Student: The target is a sigma factor from Pseudomonadota: MGSATDGQQQLHILYRDHHGWLQGWLRKRLGDREQAADVAQDTFLRLLVSGRFPGDKESRSYLAQIARNLVIDQWRRLRIERAYLESIAHLPDPTRRVVNSY

The starting minibinder is: MSEREKALRAYIEAKIEEYQAEIDYLEAMLERVRKAPGIIGPDAYKNMAKGLEERIERRKERKESALQ

Here is the predicted structure of the unmutated complex.
Amino acid sequence: MGSATDGQQQLHILYRDHHGWLQGWLRKRLGDREQAADVAQDTFLRLLVSGRFPGDKESRSYLAQIARNLVIDQWRRLRIERAYLESIAHLPDPTRRVVNSY
Amino acid sequence: MSEREKALRAYIEAKIEEYQAEIDYLEAMLERVRKAPGIIGPDAYKNMAKGLEERIERRKERKESALQ
């Protein structure tokens, strides 16, 4: 029987050794303690869901890459939302439409 | 109702749906954390579960505000 203990040891050890570092690293980049905590948590949730863990020598770079991707995805969603709100602000006013007299 | 007001209302309704989808995701993750015996050490899962509960509450508060 494959051991759930192996996965537990790997995730537990990664969290113990690197969670605080990752949270601090994210806080410096995001400037928001709450957002940093959420992204750090999502990083470890990604590991839990995938069941794939880095080797010891690559742990921090692997975690940082996951975290970077999560931040990029979040920033892309915010950009899309901002563009949508700007499009709403520019919705035609009937008087504006008449101004283009051809 | 103006076209701009209709679009703003649709945006708010979409945000409510987004908050609900986030709540559903976070609750599924919390369930997964609670049902992962032997995978996570007690401190890691305790902290992860607590963090998820706090995030769920923040999203519920945001959804409630948007409904008003």
């Amino acid at each position: 029987m494959g051991s759930a203990t192996d996965g537990q040891q790997q995730l537990h050890i990664l969290y113990r050794d690197h969670h605080g570092w990752l949270q601090g690293w994210l806080r410096k980049r995001l400037g928001d303690r709450e957002q940093a905590a959420d992204v750090a948590q999502d990083t470890f949730l990604r590991l839990l869901v995938s069941g794939r863990f880095p080797g010891d020598k690559e742990s921090r770079s692997y975690l940082a890459q996951i975290a970077r991707n999560l931040v990029i995805d979040q920033w892309r969603r915010l950009r899309i939302e901002r563009a949508y709100l700007e499009s709403i602000a520019h919705l035609p006013d009937p008087t504006r439409r008449v101004v283009n007299s051809y | 109702m103006s076209e701009r007001e209709k679009a703003l209302r649709a945006y708010i309704e979409a945000k409510i749906e987004e908050y609900q989808a986030e709540i559903d995701y976070l609750e599924a993750m919390l369930e997964r954390v609670r049902k992962a015996p032997g995978i996570i050490g007690p401190d890691a899962y305790k902290n992860m579960a607590k963090g998820l509960e706090e995030r769920i509450e923040r999203r519920k508060e945001r959804k409630e505000s948007a409904l008003q």

Tutor: Every structure and binding outcome here is computed, and none is measured.

Student: The first trial changes the binder's K to Y at position 15 and R to K at position 55. What happens?

Tutor: Binding is predicted to weaken greatly. Binder K15 starts with a salt bridge to target E81, while R55 pairs with target D38 and D42 and hydrogen-bonds to Q41. The variant cannot be placed reliably, so contacts cannot tell us which change matters.

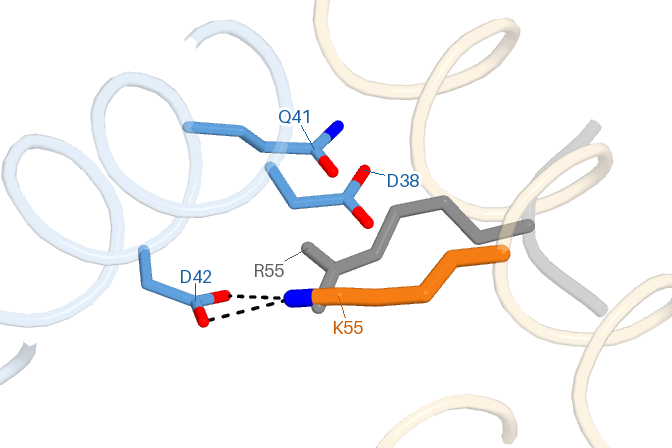
R to K at position 55 near target D38, Q41 and D42, with the old side chain gray, the new one orange and target residues blue. These views use one predicted model apiece and draw its polar contacts as dashes; a bond that most other predictions lack is treated as absent in the text.

Student: What about R to V at position 32 and G to T at position 38?

Tutor: Predicted affinity is about the same. Binder position 32 trades target V49 for neighboring L48, keeping a hydrophobic contact, and the threonine finds no lasting partner. Neither change is kept.

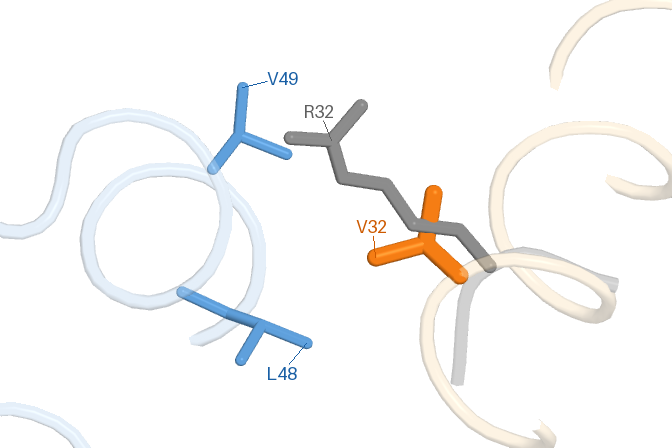
R to V at position 32, beside target L48 and V49.

Student: And R to T at position 55 with R to E at position 58?

Tutor: That is a large predicted loss. Threonine still hydrogen-bonds to target Q41, but the salt bridges to target E34, D38 and D42 disappear. This acidic patch probably also repels the new glutamate.

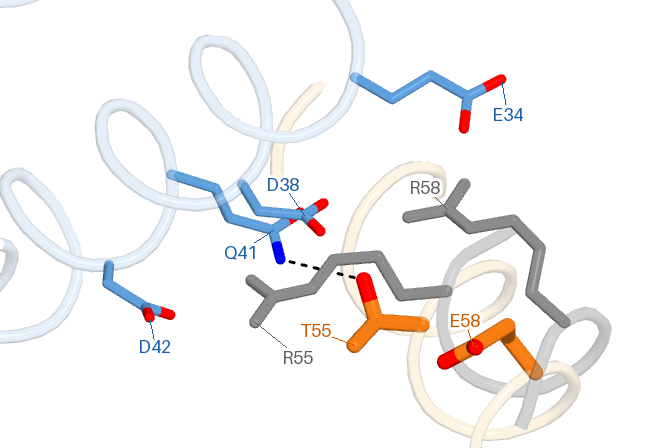
R to T at position 55 and R to E at position 58, with target E34, D38, Q41 and D42.

Student: How do L to F at position 52 and R to L at position 59 fare?

Tutor: They are expected to reduce affinity. Phenylalanine meets target Q41 and L45 as leucine does, but its bulk may disturb neighbors: binder M29 and M48 each lose a contact. Position 59 also gives up a positive charge near target D38.

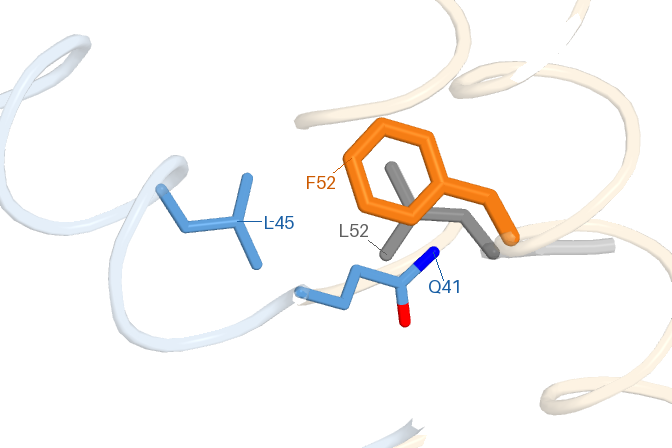
L to F at position 52, beside target Q41 and L45.

Student: What of G to T at position 38 with R to K at position 55?

Tutor: It is a much poorer predicted binder. Lysine keeps the salt bridge to target D42 but loses the one to D38 and the hydrogen bond to Q41. The same threonine appears in the neutral second trial, so the likely cause is that lysine cannot span several partners as arginine's broad guanidinium group does.

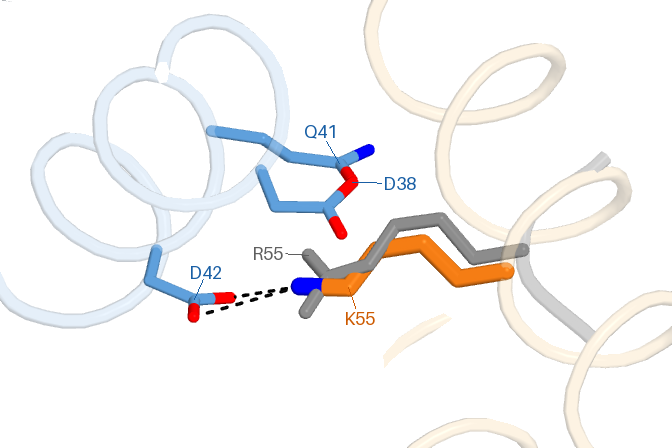
R to K at position 55, with target D38, Q41 and D42.

Student: And L to H at position 52 with R to D at position 58?

Tutor: This is predicted to bind far worse. Histidine still rests against target Q41 and L45, though it is more polar than leucine. Aspartate forfeits the salt bridges to target E34 and D38, which may repel it.

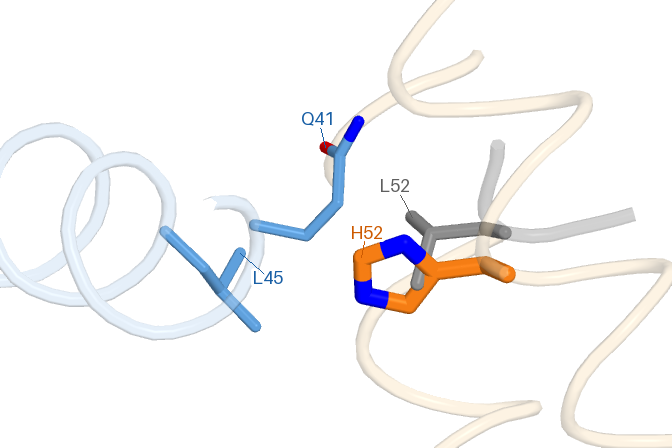
L to H at position 52, beside target Q41 and L45.

Student: What follows from I to T at position 39 and R to N at position 58?

Tutor: Predicted binding hardly moves, so the starting design stays. The binder's loop loses only glancing contacts, and asparagine just grazes target E34. The salt bridges of binder R58 thus seem dispensable, suggesting that the earlier losses reflect a negative charge there or the accompanying changes.

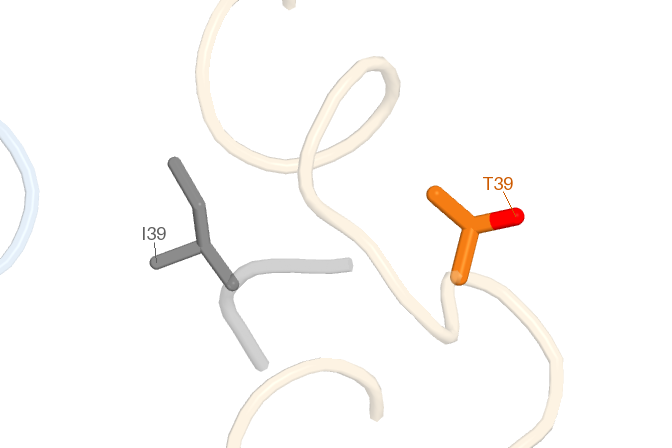
I to T at position 39, with the old binder laid onto the new pose.

Student: How about I to L at position 39 and G to L at position 51?

Tutor: The pair is expected to enhance affinity, and both carry forward in the best design so far. Where glycine only brushes target Q41, binder L51 nestles against A37 and Q41, while binder L39 has no stable contact. Leucine at 51 plausibly fills a gap and steadies its helix, though the trial does not isolate it.

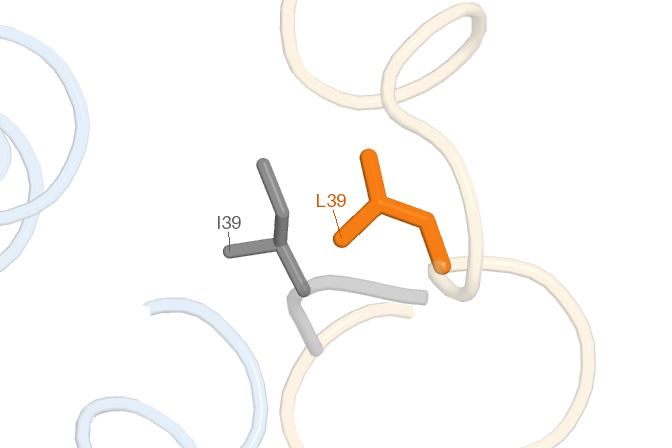
I to L at position 39, with the old binder overlaid on the new pose.

Student: From there, what do E to D at position 3 and R to Q at position 55 do?

Tutor: They are predicted to weaken binding sharply. Either acid at position 3 merely skims target L91. Glutamine keeps the hydrogen bond to target Q41 but cannot form salt bridges with D38 and D42, which points to a need for positive charge.

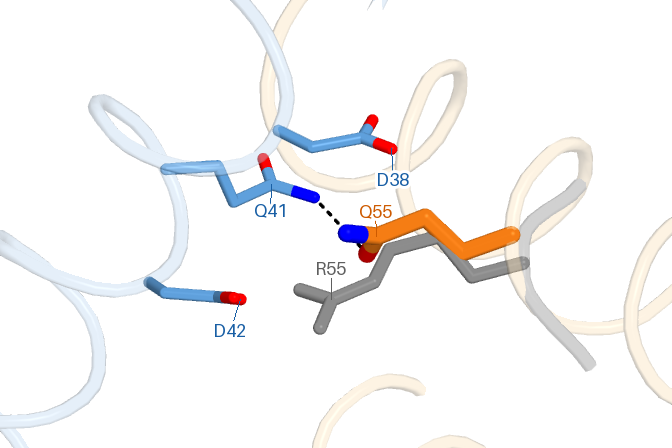
R to Q at position 55, with target D38, Q41 and D42.

Student: And R to Q at position 32 with M to R at position 48?

Tutor: The predicted loss is large. Glutamine lets go of target L48 and V49. The new arginine lies against target Y15, giving up methionine's contact with L45 and backbone hydrogen bond to Q41. A charge probably suits this largely hydrophobic surface poorly.

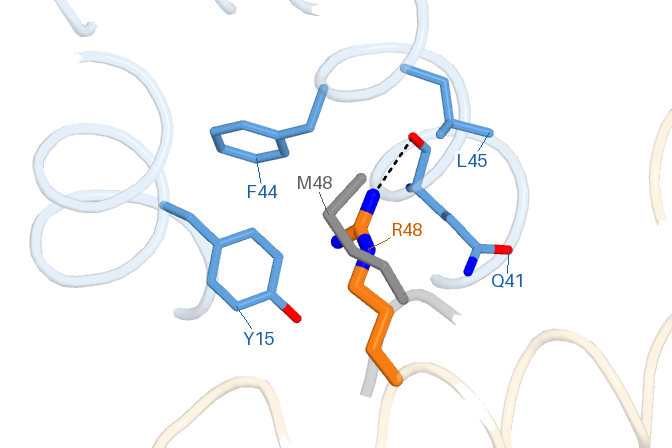
M to R at position 48, among target Y15, Q41, F44 and L45.

Student: What about L to Y at position 51 and L to E at position 52?

Tutor: This variant is predicted to bind worse. Tyrosine keeps leucine's partners and adds hydrogen bonds to target D38, while glutamate swaps packing for a hydrogen bond with target Q41. Those bonds may not repay the cost of burying polar groups and bringing an acid near an acidic patch.

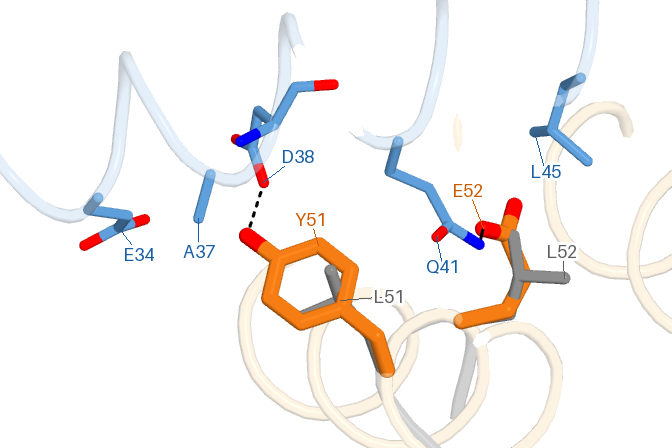
L to Y at position 51 and L to E at position 52, with target A37, D38 and Q41.

Student: And R to H at position 32 with G to Q at position 38?

Tutor: Expected affinity is essentially unchanged, and neither is kept. Histidine holds on to target L48, though without arginine's backbone hydrogen bond there or its contact with V49. Glutamine makes no lasting contact.

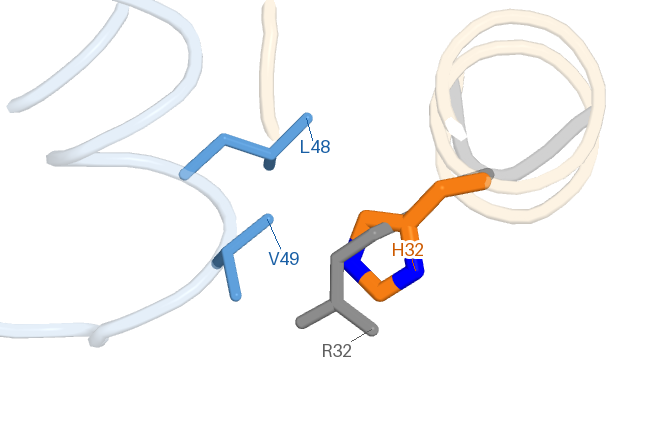
R to H at position 32, beside target L48 and V49.

Student: How do Y to R at position 25 and M to S at position 48 fare?

Tutor: They give a poorer predicted binder. Arginine gains a salt bridge to target D42, and serine retains the backbone hydrogen bond to target Q41 but no longer reaches L45. Losing methionine's hydrophobic bulk may outweigh the new bridge.

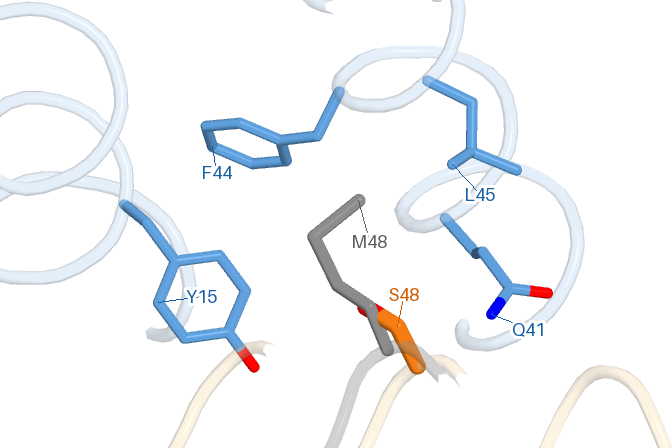
M to S at position 48, among target Y15, Q41, F44 and L45.

Student: What of Y to F at position 25 and M to E at position 29?

Tutor: They are expected to reduce affinity. Position 25 loses only faint contacts. Methionine covers target L45 and V49, whereas glutamate reaches only L45 and sets a charge against it, probably an unfavorable match.

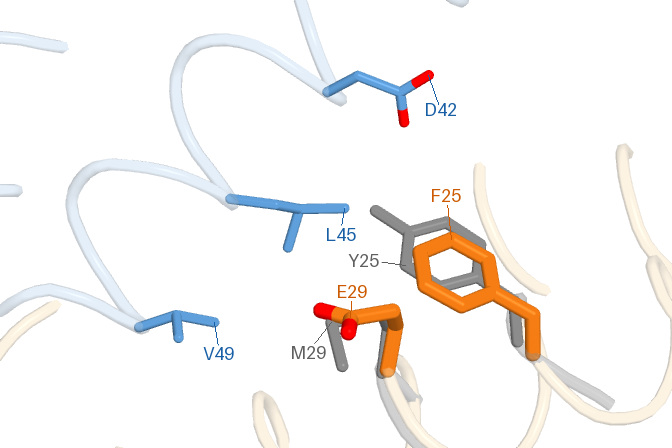
M to E at position 29 and Y to F at position 25, with target D42, L45 and V49.

Student: And Y to H at position 25 with I to L at position 40?

Tutor: This is predicted to strengthen binding, and both changes join the best design so far. Binder L40 settles against target L11, where isoleucine has no stable contact in the preceding design, and binder L39 now meets target Q8 and L48. Histidine has no steady partner, so a better seated loop is the likely explanation, though either change could contribute.

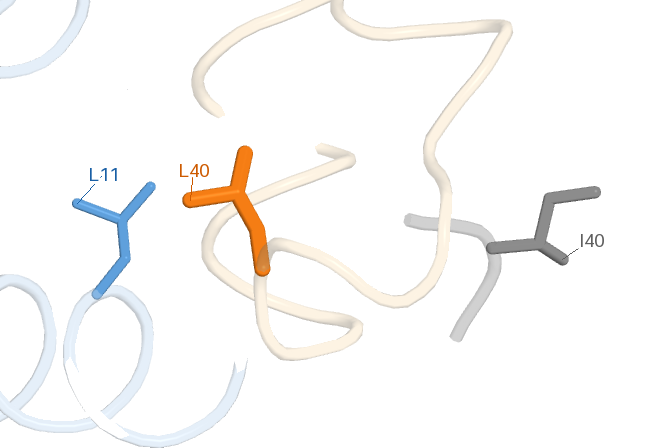
I to L at position 40 near target L11, with the old binder laid onto the new pose.

Student: What happens with R to L at position 32 and R to L at position 55?

Tutor: The design is predicted to bind far worse. Its placement is too uncertain to read new contacts. Leucine, however, cannot supply the salt bridges that binder R55 makes with target D38 and D42.

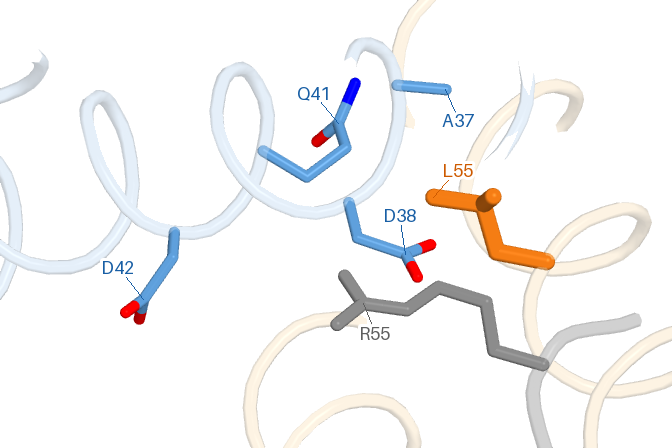
R to L at position 55, with target A37, D38, Q41 and D42.

Student: How about A to Y at position 7 and M to V at position 29?

Tutor: They bring a large predicted loss. Tyrosine keeps alanine's contact with target I88 and adds L91, while the shorter valine keeps target L45 but misses V49. Lost reach or crowding by the ring may matter, but the contacts do not explain so large a drop.

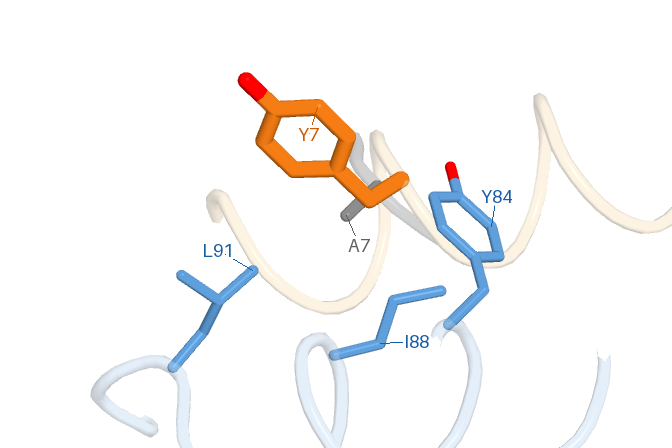
A to Y at position 7, beside target Y84, I88 and L91.

Student: And R to L at position 32 with S to A at position 65?

Tutor: Predicted binding stays about level, and neither is kept. Leucine retains target L48 but not V49, and position 65 has no stable contact either way. This suggests that losing binder R55 drives the predicted loss when both arginines become leucine.

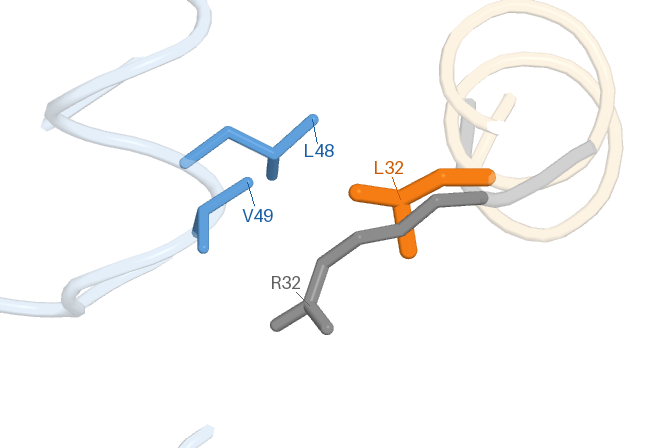
R to L at position 32, beside target L48 and V49.

Student: Which design comes out best overall?

Tutor: The best predicted binder carries Y to H at position 25, I to L at position 39, I to L at position 40 and G to L at position 51, and its interface is confidently modelled: MSEREKALRAYIEAKIEEYQAEIDHLEAMLERVRKAPGLLGPDAYKNMAKLLEERIERRKERKESALQ

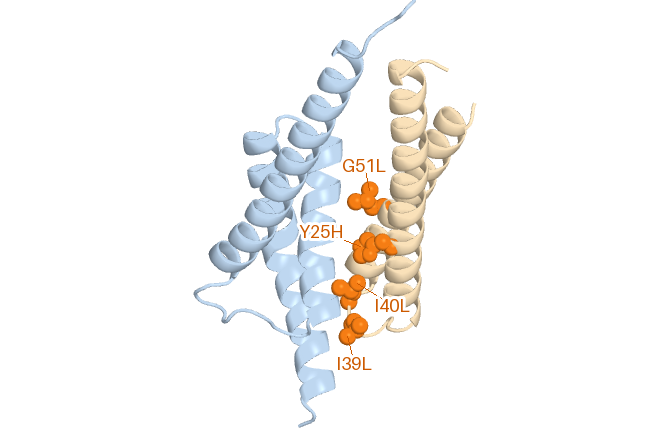
The final complex, with the target pale blue, the binder pale orange and side chains that differ from the start as orange spheres.

Student: So what does this target want from a binder?

Tutor: Above all, the predictions favor arginine at binder position 55, facing target D38, Q41 and D42. Every trial replacing it, even with lysine, is a large predicted loss. Position 58 accepts neutral asparagine, but designs with an acid there fare poorly.

They also favor hydrophobic side chains that fit closely: methionine at 29 and 48 around target L45, leucine at 51 and 52 against target Q41, and loop leucines at 39 and 40 by target Q8, L11 and L48. They argue against shortening or charging those methionines, and against aromatic or polar residues at 52, although paired changes leave each attribution an inference.

Binder positions 32 and 38 appear tolerant. Elsewhere, binder A7 and L8 cover target I88, Y11 and K15 engage target E81, and R4 pairs with target D93. The modelled complex favors keeping these contacts, but no trial isolates their worth.